# Substitutions in a nanobody against a DUF7726 domain-containing protein

The starting design is a nanobody of 117 residues, set against a helical patch and adjoining loop of a DUF7726 domain-containing protein from Pleosporineae. All structures and binding outcomes described here are computed predictions, not measurements. Numbering runs sequentially along each chain and follows no antibody scheme.

Target sequence: MLGIKTIPAAKKVATATGKDVVPKVDDIKLAGEEDDAVEVYDTCDEIRRKINAFLKKPGVTAAAFCRAISASHHKTPKKISSTQLSAFRSKKGPYAGNTSAVFYGSYVYFEKLRIKEGKPKSKKRQEMEKIHGVRGGVVTDHLMETFICFGNERPSMDSFGRLTIHKK

Starting nanobody: QVQLQESGGGLVQAGGSLRLSCKASGITLRGLDLTWYRQAPGKERELVALILGEDQIKTVDSVKGRFTISRDNVQNTVYLEMNNLKPEDTAVYYCNADDLESEKEYWGQGTQVTVSS

A model of the two together, with the target as the first chain:
């Protein structure tokens, strides 16, 4: 496309985002989606990794992505701003940002995309289901702030968000 | 300078109707994400209705069928038509425009809606 950098009008017609560049996933249904209760099986760090990789694809914009993950909220409408996306992306830790609409919306979008593309669950995803499945996935409705330990114990957390309490 | 100016609020009896307007100056609303929020005393600000870009309209369940968001690109104005108003709709209503491309978000100062029983 010889005029791609000389025809910025296509950038001003950003309303077409999501037609050709960010795949539509409305044809995929997940259990619980109508109640915004899809079970989440990625950490916040894994979702950040997926977001970063997705935004690197040619033609993908943060605007189109924000609209796609806003649309992934089915019961309570969400408007995900560029500020909210940036705030989520700047955090670090398996549960850092777990109550954000970005986290839940991104998980739903990427899970539908995986299914639409016919991809199998990764080994990491299978392990996450084993670790978190009994509780219905990674917690999304409250913060993970406090751990109660006895004085001869200390907590540690692995990259899957699994808490381990050790004796001194 | 960018300004969003809400108008059309007031006191109305339950079952009544109001139309809120949010006129923009300094930006063009076409293609932006447009949202009406409301905030009752002592409560968090909540989303009421939104237009995502050019075509996706969403409305929260508590006002679905009663409230309608729309945009007039000629008047550069976003509207909230509110019908069958209830006392629980009493709040300050805020207009929001989000230009995701430039990463800038704009807020109006709000307009009071009071629904008496």
């Amino acid at each position: 496309m010889l005029g791609i950098k000389t025809i910025p009008a296509a950038k001003k017609v950003a309303t077409a985002t999501g037609k050709d560049v960010v795949p539509k996933v409305d044809d995929i249904k997940l259990a619980g989606e109508e109640d915004d209760a899809v079970e989440v099986y990625d950490t916040c760090d894994e979702i950040r990794r997926k977001i970063n990789a997705f935004l690197k694809k040619p033609g993908v914009t943060a605007a189109a992505f924000c609209r796609a993950i806003s649309a992934s909220h089915h019961k309570t409408p969400k408007k995900i701003s560029s500020t909210q996306l940036s705030a989520f992306r700047s955090k670090k830790g398996p549960y850092a940002g777990n109550t954000s609409a970005v986290f839940y919306g991104s998980y739903v979008y990427f899970e539908k995309l995986r299914i639409k593309e016919g991809k199998p669950k990764s080994k990491k995803r299978q392990e996450m289901e084993k670790i978190h499945g009994v509780r219905g996935g990674v917690v999304t409705d409250h913060l993970m702030e406090t751990f109660i330990c006895f004085g001869n114990e200390r907590p540690s957390m692995d990259s899957f968000g699994r808490l381990t309490i050790h004796k001194k | 300078q960018v300004q969003l100016q809400e108008s059309g609020g007031g006191l109305v009896q339950a079952g009544g109707s109001l139309r809120l307007s949010c006129k923009a100056s300094g930006i063009t609303l076409r293609g932006l994400d447009l949202t009406w929020y409301r905030q009752a005393p002592g409560k968090e600000r909540e989303l009421v209705a939104l237009i995502l870009g050019e075509d996706q309209i969403k409305t929260v369940d508590s006002v679905k069928g009663r409230f309608t968001i729309s945009r007039d690109n000629v008047q550069n104005t976003v509207y909230l038509e509110m019908n069958n108003l209830k006392p629980e709709d009493t709040a300050v209503y805020y207009c929001n425009a989000d230009d995701l491309e430039s990463e800038k978000e704009y807020w109006g100062q709000g307009t009071q809606v009071t629904v008496s029983s």

In CDR1, D33 forms salt bridges with target R67 and K79, and the backbone of G31 hydrogen-bonds to R67. In CDR3, D98 also pairs with K79, L100 rests against target A63, C66, R67, S81 and S82, and E103 meets S82. Framework residues L47 and V60, with K58 of CDR2, gather around target P77, and L47 also reaches K78.

## Round 1: G53Q

Binder G53, in CDR2, only grazes target R67. With glutamine here, the predicted interaction loses strength against the starting design. The variant cannot be placed reliably on the target, perhaps because the loop needs the backbone freedom of glycine.

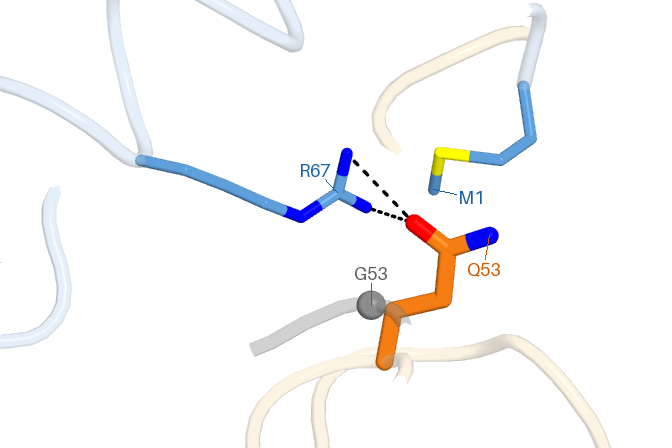
G53Q near target M1 and R67, with the old side chain gray, the new one orange and target residues blue, as in all close-ups. Each close-up shows one of several predicted models, with close polar atoms joined by dashes; only those that persist from model to model count as bonds in the text.

## Round 2: L50F and Q56P

In CDR2, L50 brushes target P77, K78 and K79, and Q56 brushes A71. The computed verdict on the pair is detrimental. F50 lies against K79 and P56 makes no lasting contact. Binder D98 gains contacts with target S81 and S82, but K58 leaves P77 and L100 leaves R67. Either the larger ring or the rigid proline could be responsible.

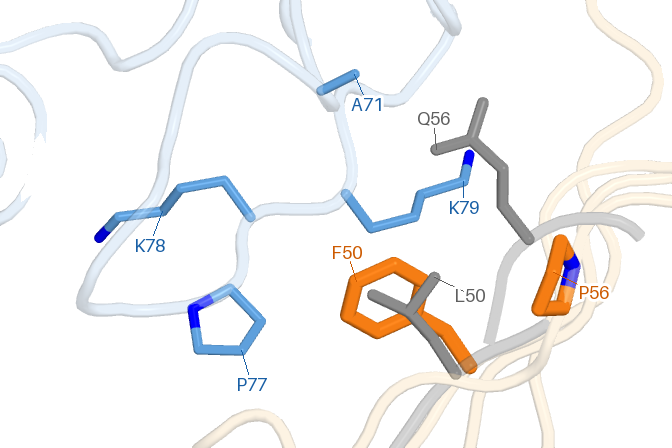
L50F and Q56P with target A71, P77, K78 and K79.

## Round 3: G53Y and E105D

Binder G53 lies at the edge of target R67, and E105, in CDR3, at the edge of S81. Of the starting design and this variant, the better predicted binder is the starting design, by far. No dependable pose emerges. This fits a preference for glycine at 53, although the shorter acid at 105 may contribute.

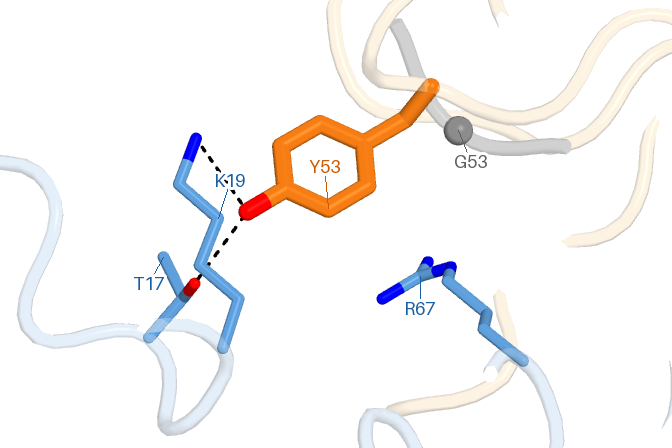
G53Y with target T17, K19 and R67.

## Round 4: D33Y and T35S

In CDR1, D33 bridges target R67 and K79, while T35 just reaches K79. With both replaced, predicted affinity falls sharply, and the variant has no well-defined placement. Losing an acid between two positive side chains is a plausible cause, but D33Y is not tested alone.

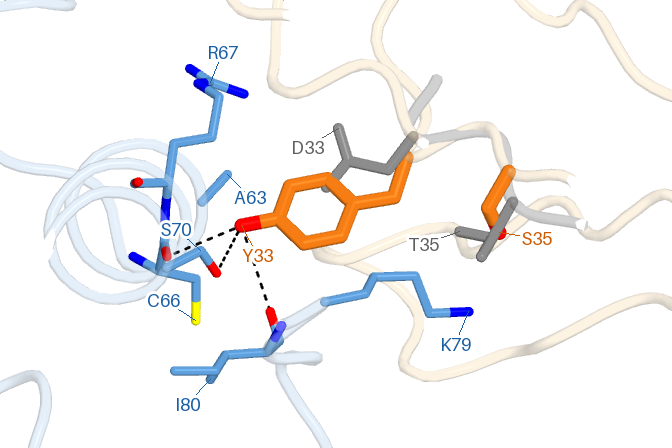
D33Y and T35S with target residues including R67 and K79.

## Round 5: K58Y

Binder K58 rests against target P77. The tyrosine variant looks like a worse binder in the prediction, and its pose is uncertain. Aromatic rings often stack well with proline, so the original contact does not explain the loss.

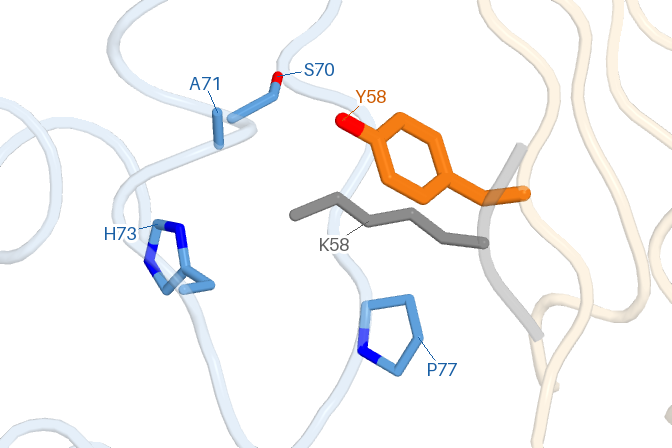
K58Y with target S70, A71, H73 and P77.

## Round 6: D33S, T35L, G53S and L100I

Binder D33 holds target R67 and K79, T35 and G53 are marginal contacts, and L100 covers the patch around target A63 and S82. The modelled interaction loses much of its strength, with no reliable pose. Several features are disturbed at once, so the cause cannot be assigned.

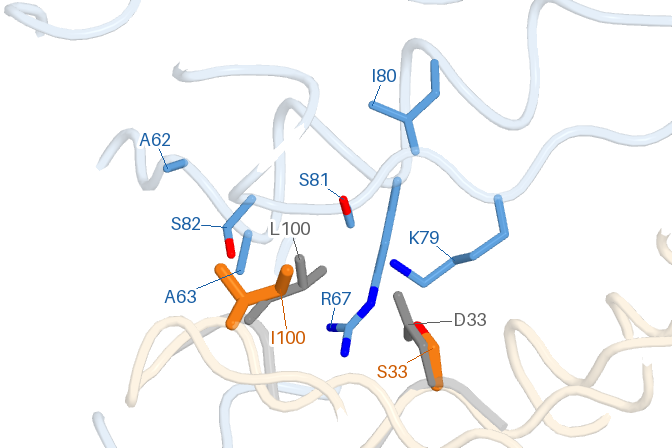
L100I and D33S laid onto the earlier pose, with target residues including A63, R67, K79 and S82.

## Round 7: E105H

Binder E105 has only a faint contact with target S81. The computed verdict on histidine is beneficial, and this variant becomes the best design so far.

H105 itself makes no persistent contact. Elsewhere, binder T35 hydrogen-bonds to target K79, L52 meets A71 and D55 pairs with K24, while the D33–K79 salt bridge and the V60–P77 contact disappear. The benefit appears to be indirect.

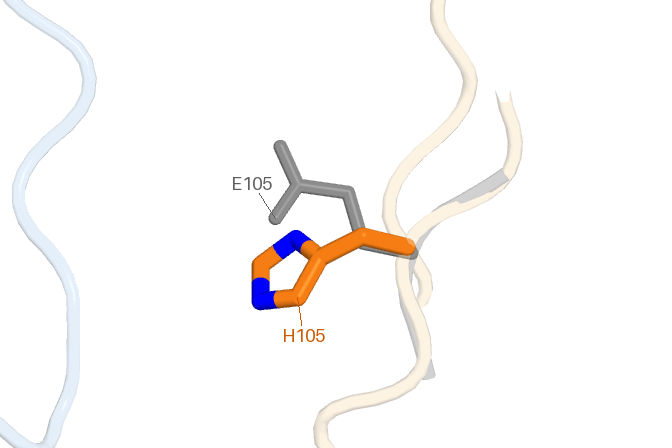
E105H, with the old binder laid onto the new pose and no target residue close enough to draw.

## Round 8: G31N, D33G, G53Y and L100R

Target R67 is the common neighbor of these binder residues: G31 bonds to it through the backbone, D33 pairs with it, G53 grazes it, and L100 lies against it and A63. The best design so far is predicted to be much the better binder of the two. The variant finds no settled pose. Removing an acid and adding an arginine beside R67 could be repulsive, though both glycine replacements are also suspect.

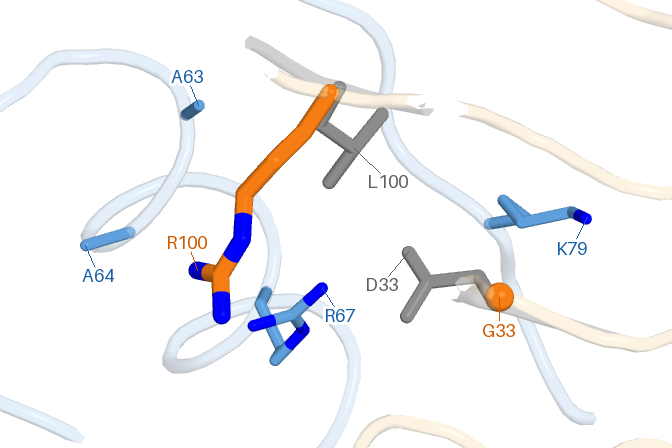
L100R and D33G laid onto the earlier pose, with target A63, A64, R67 and K79.

## Round 9: L100F

Binder L100 currently contacts target A63 and R67. With phenylalanine, predicted affinity falls steeply. F100 spreads over target A62, A63, C66, S81 and S82, and binder D33 regains its bridge to K79, but T35 and N96 lose their hydrogen bonds to that lysine. These contacts do not readily explain so large a drop, and the wider footprint is evidently not enough in this background.

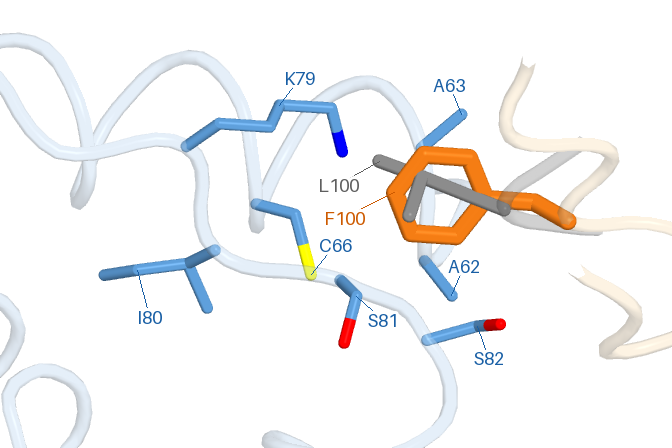
L100F, with the old binder laid onto the new pose, among target residues including A62, A63, C66 and S82.

## Round 10: E101K

Binder E101, in CDR3, has no consistent contact with the target. The lysine variant looks like a better binder in the prediction and is carried forward with H105. K101 also stays clear of the target, whose K79 exchanges hydrogen bonds with binder T35 and N96 for a salt bridge with D33 and contact with D98. The charge reversal may act through the shape of CDR3.

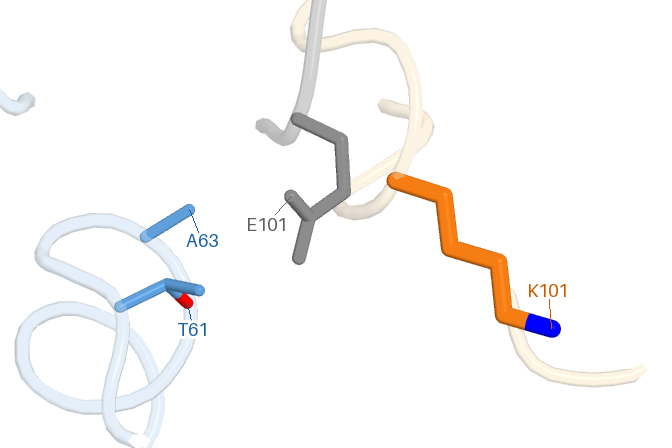
E101K with target T61 and A63.

## Round 11: L50V, L100F, E103T and H105E

Binder L50 skims target K78 and K79, L100 contacts A63 and R67, E103 contacts A63, and H105 has no stable partner. The predicted interaction gains strength, and all four substitutions are kept, returning position 105 to glutamate.

The pose shifts. V50 only skims K79, F100 covers target A62, A63, C66, S81 and S82, and T103 meets S82. E105 hydrogen-bonds to target S81 and T83, and binder D98 to both the side chain and backbone of S82, while the G31–R67 bond is lost. Carboxylates are good acceptors for this run of hydroxyl groups. Phenylalanine, costly in round 9, may suit the new arrangement, but no single substitution can take the credit.

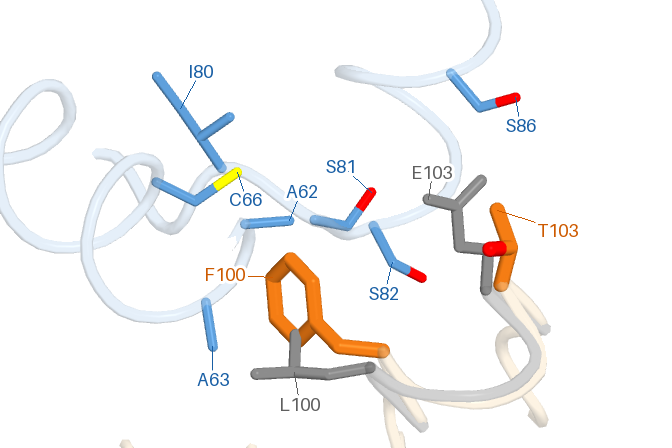
L100F and E103T, with the old binder laid onto the new pose, among target residues including A62, A63, C66, S81 and S82.

## Round 12: F100I

Binder F100 spans target A62, A63, C66, S81 and S82. The computed verdict on isoleucine is strongly detrimental. I100 no longer reaches C66 or S81, and binder D98 and E105 lose packing against target S82 and S81, respectively. In this pose, a smaller, beta-branched side chain probably underfills the space between helix and loop.

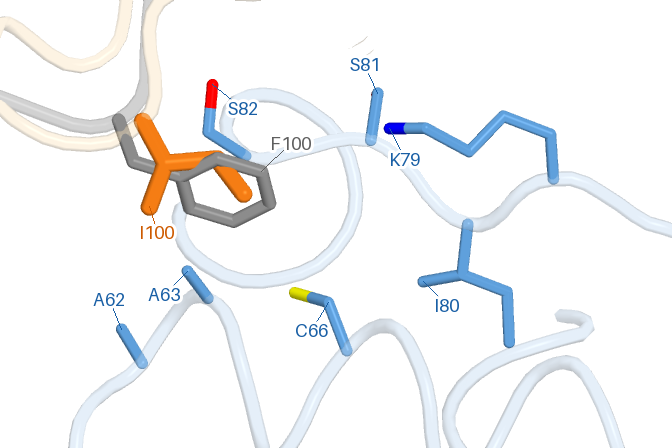
F100I with target residues including A62, A63, C66, S81 and S82.

## Round 13: L52W and E54S

In CDR2, L52 lies against target R67 and K79, while E54 has no regular partner. The better predicted binder of the two designs is the variant, which becomes the best design so far.

W52 keeps both contacts and adds target S70, and S54 hydrogen-bonds to R67. Binder Q56 also meets R67, K58 bonds to the backbone of K78, and T103 reaches T83, although D33 loses its bridge to R67. A broad indole ring suits the long, cationic side chains of arginine and lysine, but its contribution is not separated from the serine's.

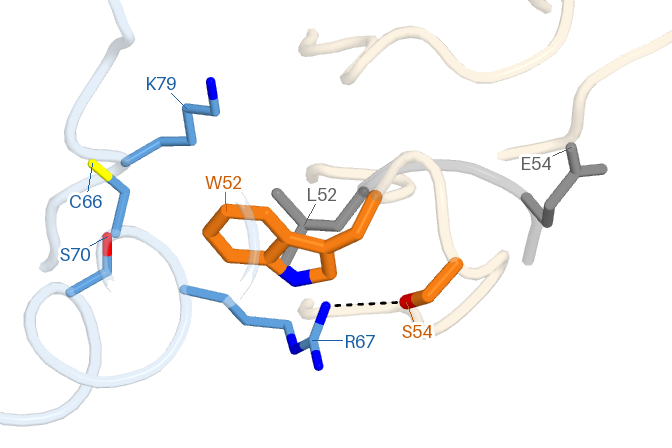
L52W and E54S with target C66, R67, S70 and K79.

## Round 14: D99N

Binder D99, in CDR3, lightly touches target S82. With asparagine, predicted affinity stays about where it was, and D99 is retained. N99 makes the same faint contact, suggesting that the charge matters little here.

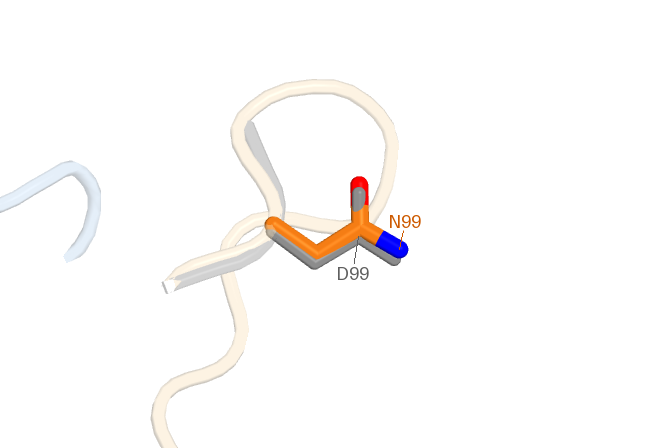
D99N, with no target residue close enough to draw.

## Round 15: S54G and F100W

Binder S54 hydrogen-bonds to target R67, and F100 occupies the patch around C66. In the prediction, the variant looks like neither a better nor a worse binder, and it is not adopted. W100 keeps the phenylalanine's contacts and adds target L85, while the bonds from binder positions 54 and 58 are lost. The substitutions may offset each other, or both may be nearly neutral.

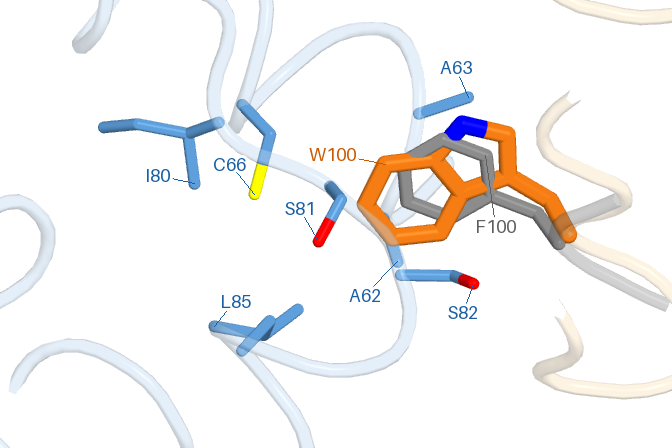
F100W with target residues including A62, A63, C66, S82 and L85.

## Round 16: S54V, D98T, D99E and F100Y

Binder S54 bonds to target R67, D98 links K79 with S81 and S82, D99 brushes S82, and F100 covers the neighboring patch. The modelled interaction weakens greatly, and no trustworthy pose remains. Losing the D98 carboxylate is a likely contributor, but the other substitutions, including the added hydroxyl at 100, cannot be excluded.

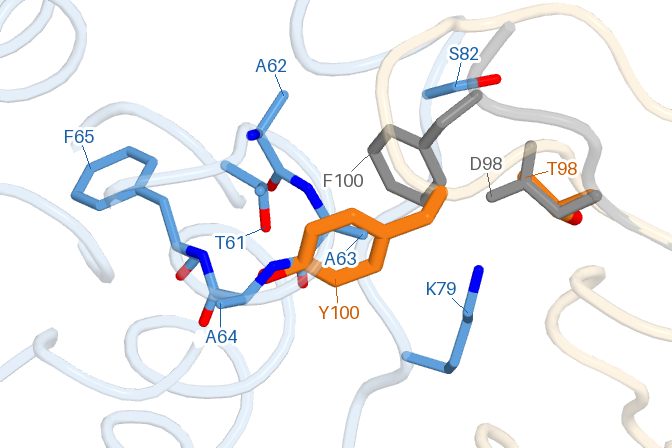
F100Y and D98T laid onto the earlier pose, with target residues including A62, A63, K79 and S82.

## Round 17: K104H

Binder K104, in CDR3, grazes target S82 and T83. The computed verdict on histidine is inconsequential, and K104 stays. H104 has the same light contacts, as might be expected at the rim of an interface.

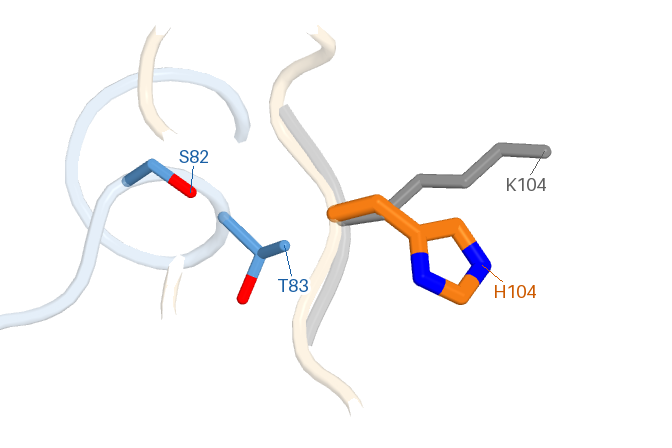
K104H with target S82 and T83.

## The final design and what the target favors

The best design overall comes from round 13 and carries L50V, L52W, E54S, L100F, E101K and E103T. It has a confidently modelled interface and is predicted to bind far better than the starting design.

Final nanobody: QVQLQESGGGLVQAGGSLRLSCKASGITLRGLDLTWYRQAPGKERELVAVIWGSDQIKTVDSVKGRFTISRDNVQNTVYLEMNNLKPEDTAVYYCNADDFKSTKEYWGQGTQVTVSS

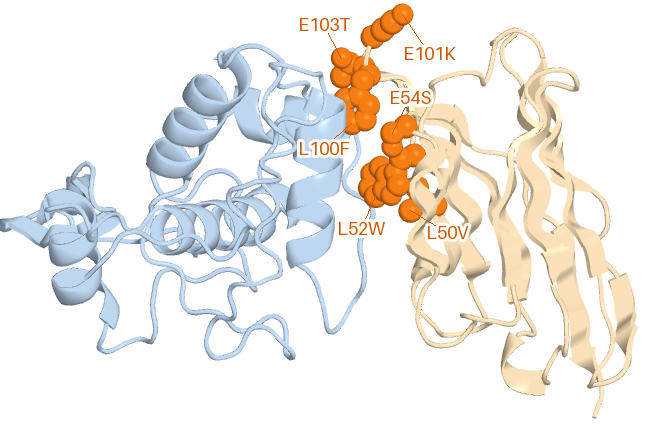
The final complex, with the target pale blue, the binder pale orange and side chains that differ from the start as orange spheres.

The predictions favor acids at binder positions 33 and 98 to hold target K79, with D98 and E105 also accepting hydrogen bonds from the S81–T83 stretch, beside T103. In the final pose they favor a large aromatic at 100 over target A62, A63 and C66: phenylalanine, or possibly tryptophan. Target R67 is met by W52 and the polar S54 and Q56, while binder L47, K58 and V60 enclose the loop at P77 and K78. Lysine is preferred to glutamate at 101 despite making no direct contact, and positions 99 and 104 tolerate the substitutions tried.

The predictions argue against replacing G53, placing tyrosine at 58 or isoleucine at 100, and removing D33 or D98, although those acids are only ever changed alongside other residues. They also caution against transferring a substitution between backgrounds, since L100F is heavily penalized in one design and forms part of an improvement in another.